# Minibinder variants against an NADP-dependent oxidoreductase domain-containing protein

The target is an NADP-dependent oxidoreductase domain-containing protein from Eumetazoa.

Target sequence: MEGGKAGSQHSVTLNNGVIIPLTGLGTFRLRGQETLYKAVDAALACGYRSFDTATVYQNEKDLGQALQQLLPRYGLNRGDVFITSKLAPSDLGEGTREACLRSIAELGCEYLDLYLIHWPGKQGRRSEDSRNAEAREISWKTMEDLYKSGLIKAIGVSNYTEKHLTQLLSFCHIVPAVLQVEFHPRLPQKSLLEFCRTNGIHFQAYSSLGCGELLSHEDVREVANKHGRTPSQILLQWALRQGVGVIPKSSDPKRIKENFAVWDFELSELQANKIKGDGKEKRYCWDPSEVA

Starting binder: MKNLSPEQKEIVAEMLEEVKKALKNSDDKKDKKILRKAIKEIENGGDLKEIVEKLAKKFPSLAITLKILLDEFEAAAN

Co-folded model of the target and the binder:
């Protein structure tokens, strides 16, 4: 979305000139044609234009069918939406080209706006296996070729640490446009966020709600009450105020609409620090730090 | 787990396929033995949570897919 009206400027320009909406619909654990249709319909109706999937979510066909059916209903075409998918760990390395083509075919989307390496290790290898780094290098070089061909408009990574990014930057011809990682007040990733800012890499958060656990934290609820907002809106705004994109997941149309209404209030710095709680970090998803 | 729903049976089949993919991609004899044992345990109705936790410690990349499937399996029980 090329900035749309001022109220829809909630997007950023990636390091290659591609524009990505800051709020997207995450589809992790959404499966089935009816489920995807309902979620995509609700999302388009309230203004989402970015959709995040992956091969491992096993929903690419369902998402693609929903978009094919619904975009014309909203007067939209393929170029009006941003579609992200991710290379499965089982396809890391030599399987990358075929996996990308399969995702495009399943989605029926002609090209991907963003394609991510989902995990820095290959399925079936130990974390410390030095061949993980070789597989990532093969995948990245293949993705650079697919980018140059126009089949992928932006390439990036997910679950990379600063170590993995340093390795990537040492050989890449195309700097990753996006890093997608777990990011929320109990895992603020300060060093990694700054590393990305310094290198022109857009930071995108997953698990902004801590798999739901952060919704019940008293500090979050207190700030939400002060703004007349929900805990979910507070947590999403916490990331967004830092220039970090979010991809909240829901199958509930009410929640989907709620999660998009995150731009008409601002957290103070004191409020943003308060919802970090006692500073004790908690990771709700997997930890990539030991992957070679 | 004697009385799996049709949805749970499909999820178990998907778990088996993912562990089999990991076995195919492995060339370490010890790792292959671990993966073959996990396949047998899943096929014999073993404790999926325990199996996934053991595999996640040794094969974190496999854990991504298996944790997704385990969550779906547990949700399908309700």
């Amino acid at each position: 979305m090329e900035g749309g009206k001022a109220g829809s400027q909630h997007s950023v320009t990636l390091n290659n000139g591609v524009i990505i909406p800051l709020t997207g619909l995450g589809t992790f654990r959404l499966r089935g044609q009816e489920t995807l249709y309902k979620a995509v319909d609700a999302a388009l109706a309230c203004g989402y234009r970015s959709f995040d999937t992956a091969t491992v979510y096993q929903n690419e066909k369902d998402l693609g069918q929903a978009l094919q059916q619904l975009l014309p209903r909203y007067g939209l075409n393929r170029g009006d939406v941003f579609i992200t998918s991710k290379l499965a760990p089982s396809d890391l390395g030599e399987g990358t080209r075929e996996a990308c083509l399969r995702s495009i075919a399943e989605l029926g989307c002609e090209y991907l706006d963003l394609y991510l390496i989902h995990w820095p290790g290959k399925q079936g290898r130990r974390s410390e296996d030095s061949r993980n780094a070789e597989a990532r290098e093969i995948s990245w070089k293949t993705m650079e070729d697919l980018y140059k061909s126009g089949l992928i408009k932006a390439i990036g990574v997910s679950n990379y640490t600063e170590k993995h990014l340093t390795q990537l930057l040492s050989f890449c011809h195309i700097v990753p446009a996006v890093l997608q990682v777990e990011f929320h007040p109990r895992l603020p990733q300060k060093s990694l966020l700054e590393f990305c800012r310094t290198n022109g890499i857009h930071f995108q958060a997953y698990s902004s709600l801590g798999c739901g656990e952060l919704l019940s934290h008293e500090d979050v609820r207190e700030v939400a009450n002060k703004h007349g907002r929900t805990p979910s809106q507070i947590l999403l705004q916490w990331a967004l105020r830092q220039g970090v994109g979010v991809i909240p997941k829901s199958s509930d149309p009410k929640r989907i609409k709620e999660n998009f209404a995150v731009w008409d209030f601002e957290l103070s710095e004191l409020q943003a620090n308060k919802i970090k709680g006692d500073g004790k970090e908690k990771r709700y998803c997997w930890d990539p730090s030991e992957v070679a | 787990m004697k009385n799996l729903s049709p949805e749970q049976k499909e999820i178990v089949a998907e778990m088996l396929e993912e562990v089999k993919k990991a076995l195919k991609n492995s060339d370490d004899k010890k790792d292959k033995k671990i993966l073959r044992k996990a396949i047998k345990e899943i096929e014999n109705g073993g404790d999926l949570k325990e199996i996934v936790e053991k595999l996640a410690k040794k094969f974190p990349s496999l854990a991504i897919t298996l944790k997704i499937l385990l969550d779906e399996f547990e949700a399908a029980a309700n």

All structures and binding effects described here are computed, and however reasonable they seem, none has been measured.

## Positions across the binder's helices and loops

What does I64P do in binder helix 4? The starting design, which is the current lead, cannot be placed reliably on the target, so I64 has no assigned partner.

Result: The variant is predicted to bind more weakly, and its placement is also uncertain. Proline lacks the backbone NH that a helix uses for hydrogen bonding, so it probably distorts helix 4 while also removing a sizeable hydrophobic side chain.

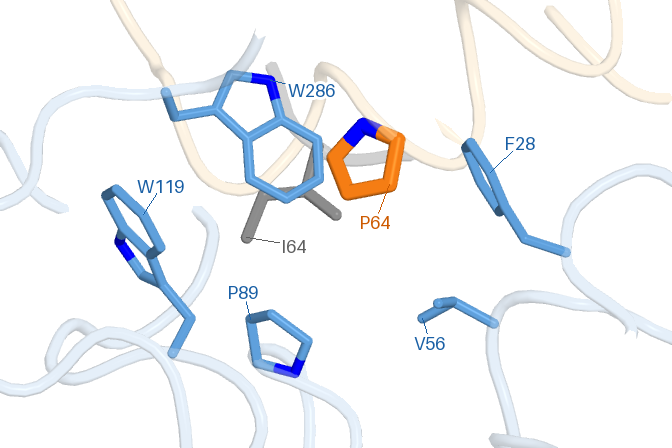
The I64P edit, with the old side chain in gray, the new one in orange, and target F28, V56, P89, W119 and W286 in blue. These views use one predicted model apiece and draw its polar contacts as dashes; the discussion ignores those that don't recur across predictions.

How does F59Y fare in the loop before binder helix 4? The contacts of F59 in the current lead are unknown.

Result: Predicted affinity is about the same, and the edit is not kept. The binder still has no settled position. Tyrosine preserves the aromatic ring, and its added hydroxyl appears to make little difference.

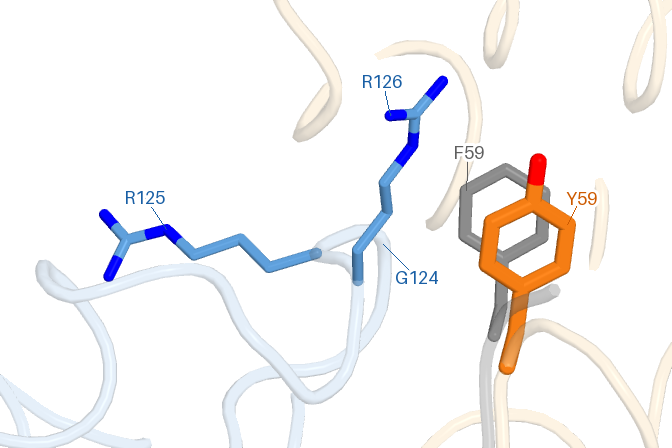
The F59Y edit, shown with target G124, R125 and R126.

What follows from K21T, which puts a short, branched side chain in binder helix 1? No dependable contact can be given for K21.

Result: The edit is predicted to be harmful. There is no trustworthy interface to explain why, though threonine suits a helix less well than lysine does and may weaken the local fold.

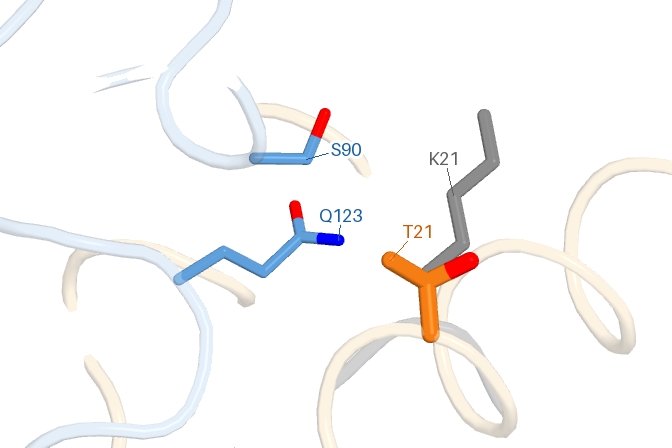
The K21T edit, with target S90 and Q123.

How does binder helix 1 respond to A22H? The small A22 has no established neighbor on the target.

Result: Predicted affinity is lower, and the docking remains unresolved. One possibility is that the histidine ring needs more room than this position offers. Another is that the helix misses alanine, which strongly favors helical structure.

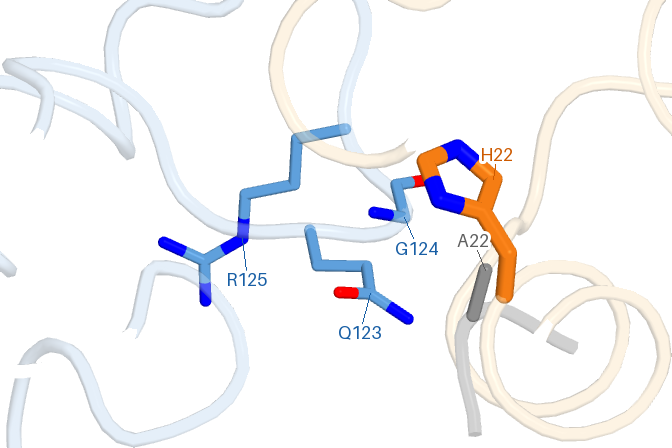
The A22H edit, with target Q123, G124 and R125.

What happens when D71Y trades an acid for an aromatic ring in binder helix 4? What D71 touches in the current lead is uncertain.

Result: This variant is predicted to bind more weakly. No contacts can be assigned to Y71, so the cause could be either the lost negative charge or the added bulk.

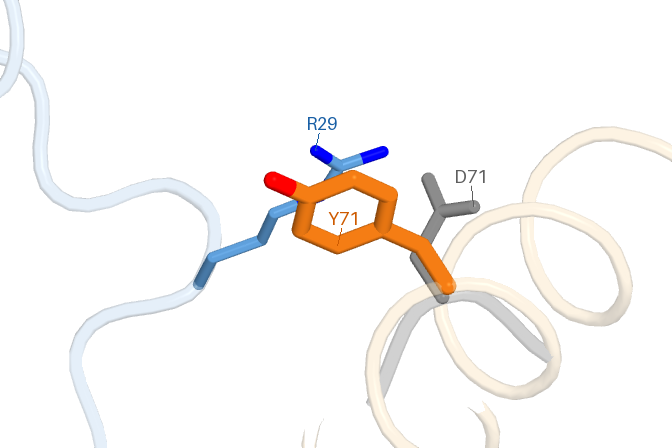
The D71Y edit, drawn with target R29.

What is the effect of K58Q, which removes a positive charge from binder helix 3? The partners of K58 are undefined in the current lead.

Result: The edit is predicted to be harmless but brings no clear gain, so it is not carried forward. Q58 just grazes target R126. A neutral, polar side chain seems to offer that arginine little in this setting.

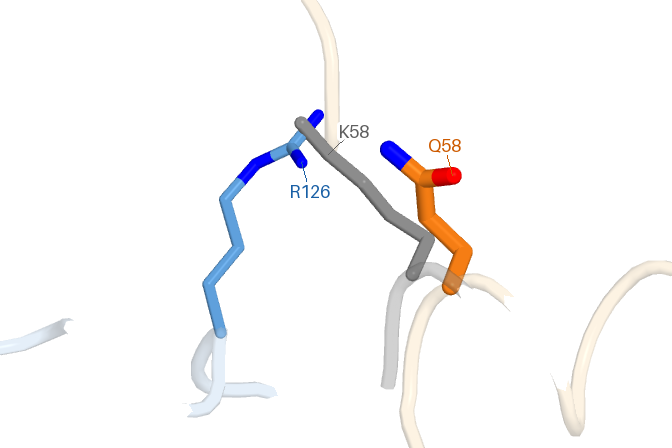
The K58Q edit, with target R126.

How does N25Y, a large ring in place of a small amide, play out in binder helix 1? N25 has no reliably modelled contact.

Result: The binder's predicted affinity is lower. Its position on the target stays doubtful, so contacts do not explain the loss.

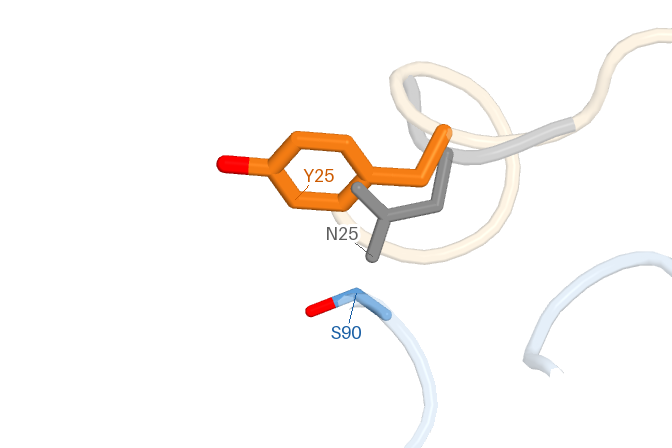
The N25Y edit with target S90, the old binder superimposed on the new placement.

What does D27W do in the loop after binder helix 1? No target partner can be named for D27 in the current lead.

Result: Tryptophan here is predicted to be harmful, again without a well-defined complex. Aspartate often stabilizes turns and helix starts, and a bulky, uncharged ring may be a poor substitute.

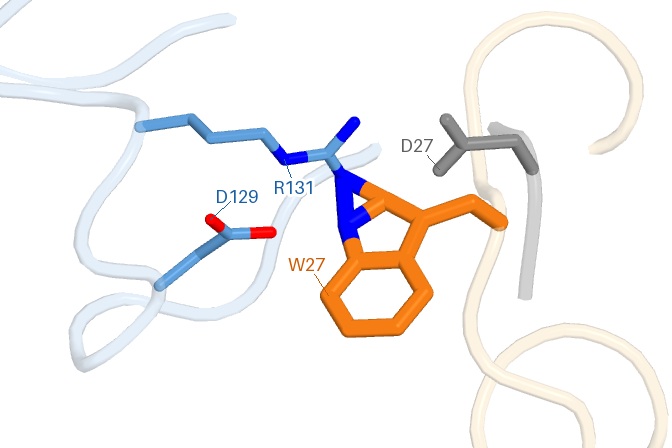
The D27W edit, shown with target D129 and R131.

How does A22Q, with its flexible polar side chain, compare with the current lead? Binder A22 still has no assignable contact.

Result: The variant is predicted to bind more weakly, and the starting design remains the current lead. Q22 cannot be located reliably against the target. Since histidine and glutamine both lose to alanine, the position probably favors a small residue.

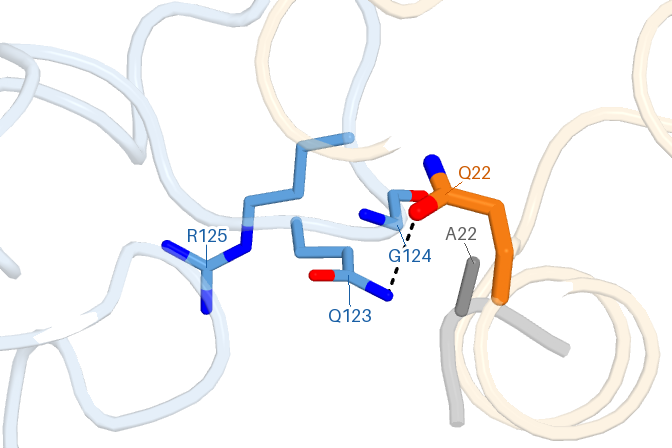
The A22Q edit, with target Q123, G124 and R125.

## Along binder helix 4

What comes of S61M, which puts a long, nonpolar side chain near the start of binder helix 4? With the current lead's docking unresolved, S61 has no known partner.

Result: The variant is predicted to bind far more tightly and becomes the current lead. The binder now has a defined placement, with M61 nestled against target W119, G121, K122, Q123 and W286. Methionine is flexible, and its sulfur and hydrocarbon groups sit well against aromatic rings. It probably anchors the binder by covering tryptophan surfaces that serine is too short and polar to use.

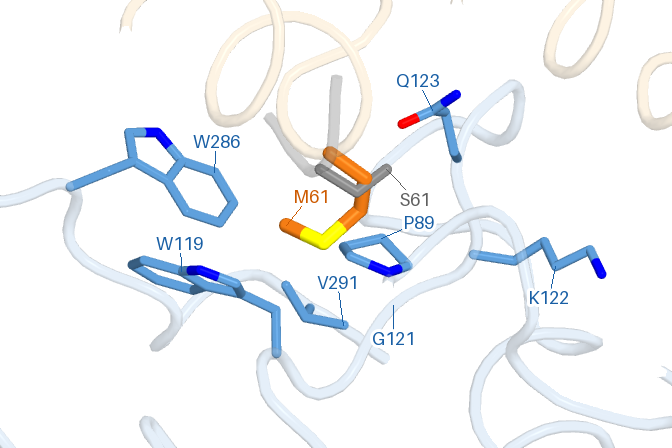
The S61M edit, with target P89, W119, G121, K122, Q123, W286 and V291.

What does E72A do farther along the same helix? In the current lead, binder E72 lies against target R31 and forms a salt bridge with it.

Result: Predicted affinity is higher, and the current lead now carries S61M/E72A. A72 makes only glancing contact with R31, so the contacts alone do not explain the gain. An exposed salt bridge can be worth little once the costs of shedding water and ordering side chains are paid, and alanine may steady the helix.

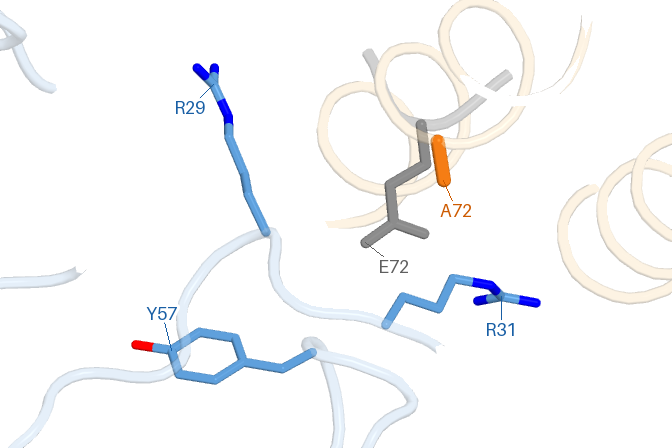
The E72A edit, shown with target R29, R31 and Y57.

How does P60Y fare at the start of helix 4? Binder P60 rests on target W286, next to the methionine.

Result: The edit is predicted to be harmful and is dropped. Y60 still meets target W286 and adds a hydrogen bond to the backbone of target D287. Binder K67 also reaches W286, but binder M61 loses its contact with that ring. The new interactions probably fail to repay the disturbed methionine packing, and proline's rigidity may matter too.

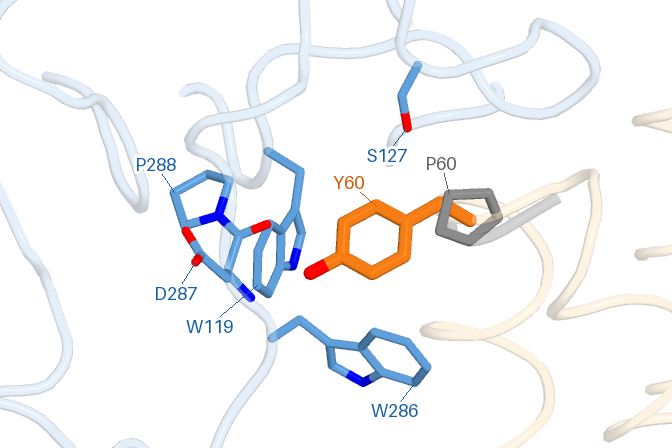
The P60Y edit, with target W119, S127, W286, D287 and P288.

## Side chains facing target R126 and S90

What is the effect of K58I in binder helix 3? In the current lead, K58 lies against target R126, bringing two positive charges close together.

Result: Isoleucine is predicted to be helpful, making K58I/S61M/E72A the current lead. I58 keeps the contact with R126 without the repulsion, although binder T65 loses a hydrogen bond to target Q123. Because K58Q makes no clear difference, nonpolar packing along the arginine may count as well as charge removal. That comparison is loose, since the glutamine variant lacks M61 and A72.

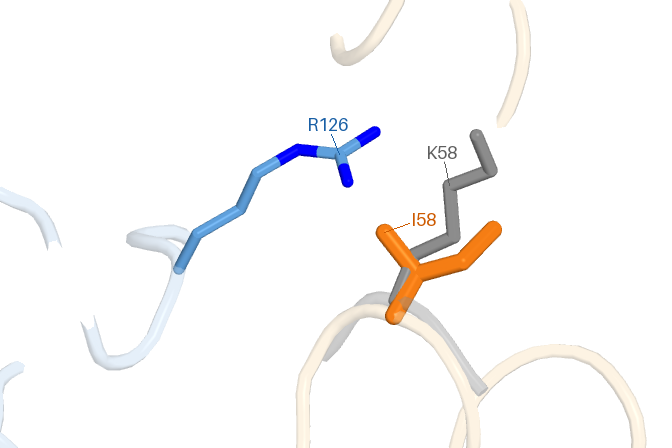
The K58I edit, drawn with target R126.

What happens with K21Y in binder helix 1? K21 sits against target S90 in the current lead.

Result: Predicted affinity is far lower, so lysine stays. The binder adopts a different arrangement, in which Y21 leans on target R31. As threonine is also unfavorable here, lysine's flexible reach or its charge may be what suits this position.

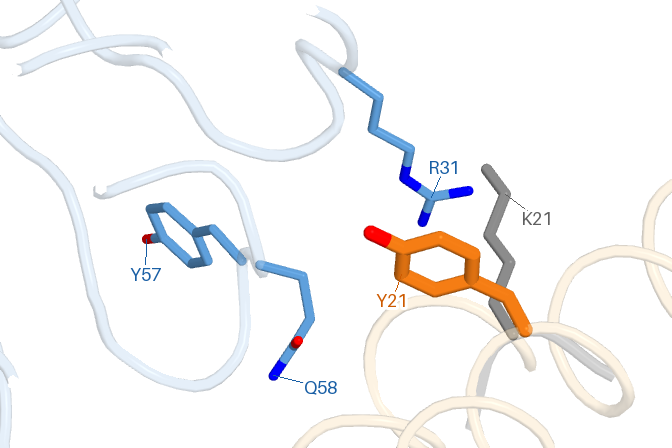
The K21Y edit with target R31, Y57 and Q58, the old binder overlaid on the new placement.

What follows from D31Q, which replaces an acid with a longer, neutral amide in binder helix 2? D31 forms a salt bridge with target R126.

Result: The variant is predicted to bind much more weakly and is set aside. Q31 only brushes target G124, R125 and R126, and the binder shifts. Binder S26 and D27 gain hydrogen bonds to the backbone of target G124, but binder E18 loses its hydrogen bonds to target Q123, and binder N25 parts from target K122. The salt bridge probably helps hold the binder in register along this target loop.

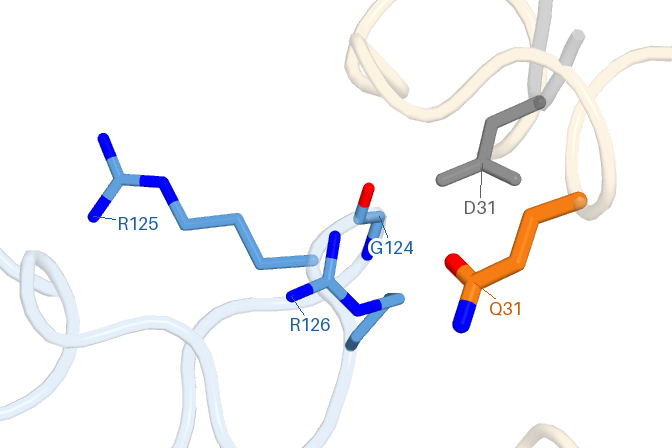
The D31Q edit, with target G124, R125 and R126.

## The whole interface

The best design overall is K58I/S61M/E72A. It is predicted to bind far more tightly than the starting design, and its interface is modelled with confidence.

Final binder: MKNLSPEQKEIVAEMLEEVKKALKNSDDKKDKKILRKAIKEIENGGDLKEIVEKLAKIFPMLAITLKILLDAFEAAAN

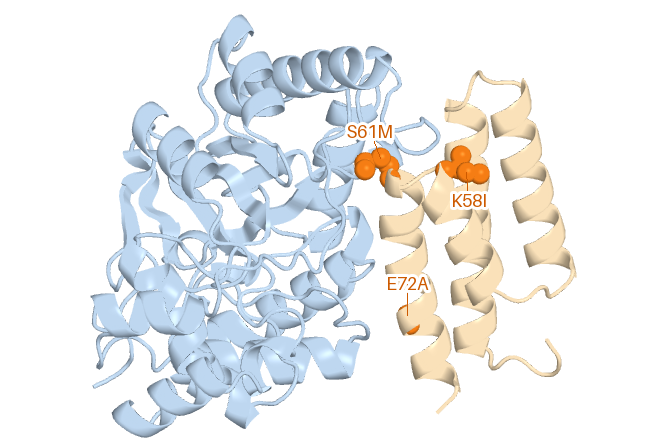
The final complex, with the target in pale blue, the binder in pale orange, and the side chains changed by K58I/S61M/E72A as orange spheres.

Above all, the predictions favor a long, flexible, nonpolar side chain at binder position 61. In the final model, methionine there contacts target P89, W119, G121, K122 and W286. Helix 4 extends this largely hydrophobic patch, with binder P60 on target W286, I64 on target W119, T65 on target V56, and I68 on target F28 and V56.

Along the target loop from K122 to R126, the predictions favor a close fit supported by hydrogen bonds. Binder E18 and N25 hydrogen-bond to target Q123, while the binder's small A22 and nonpolar L62 lie against it. Binder F59 covers target G124, and lysine is preferred at binder position 21, facing target S90.

Near the target's arginines, the favored chemistry depends on the position. Binder E14, D27, D31 and D71 pair with target R31, R131, R126 and R29, respectively, and each replacement tried at the last three lowers predicted affinity. Yet alanine is preferred to a salt-bridging glutamate at binder position 72, and isoleucine to lysine at position 58, beside target R126.

The predictions argue against proline at binder position 64, larger side chains at 22, tyrosine at 25, threonine or tyrosine at 21, and loss of the acid at 31. They also disfavor gaining new contacts at the expense of the packing between binder M61 and target W286.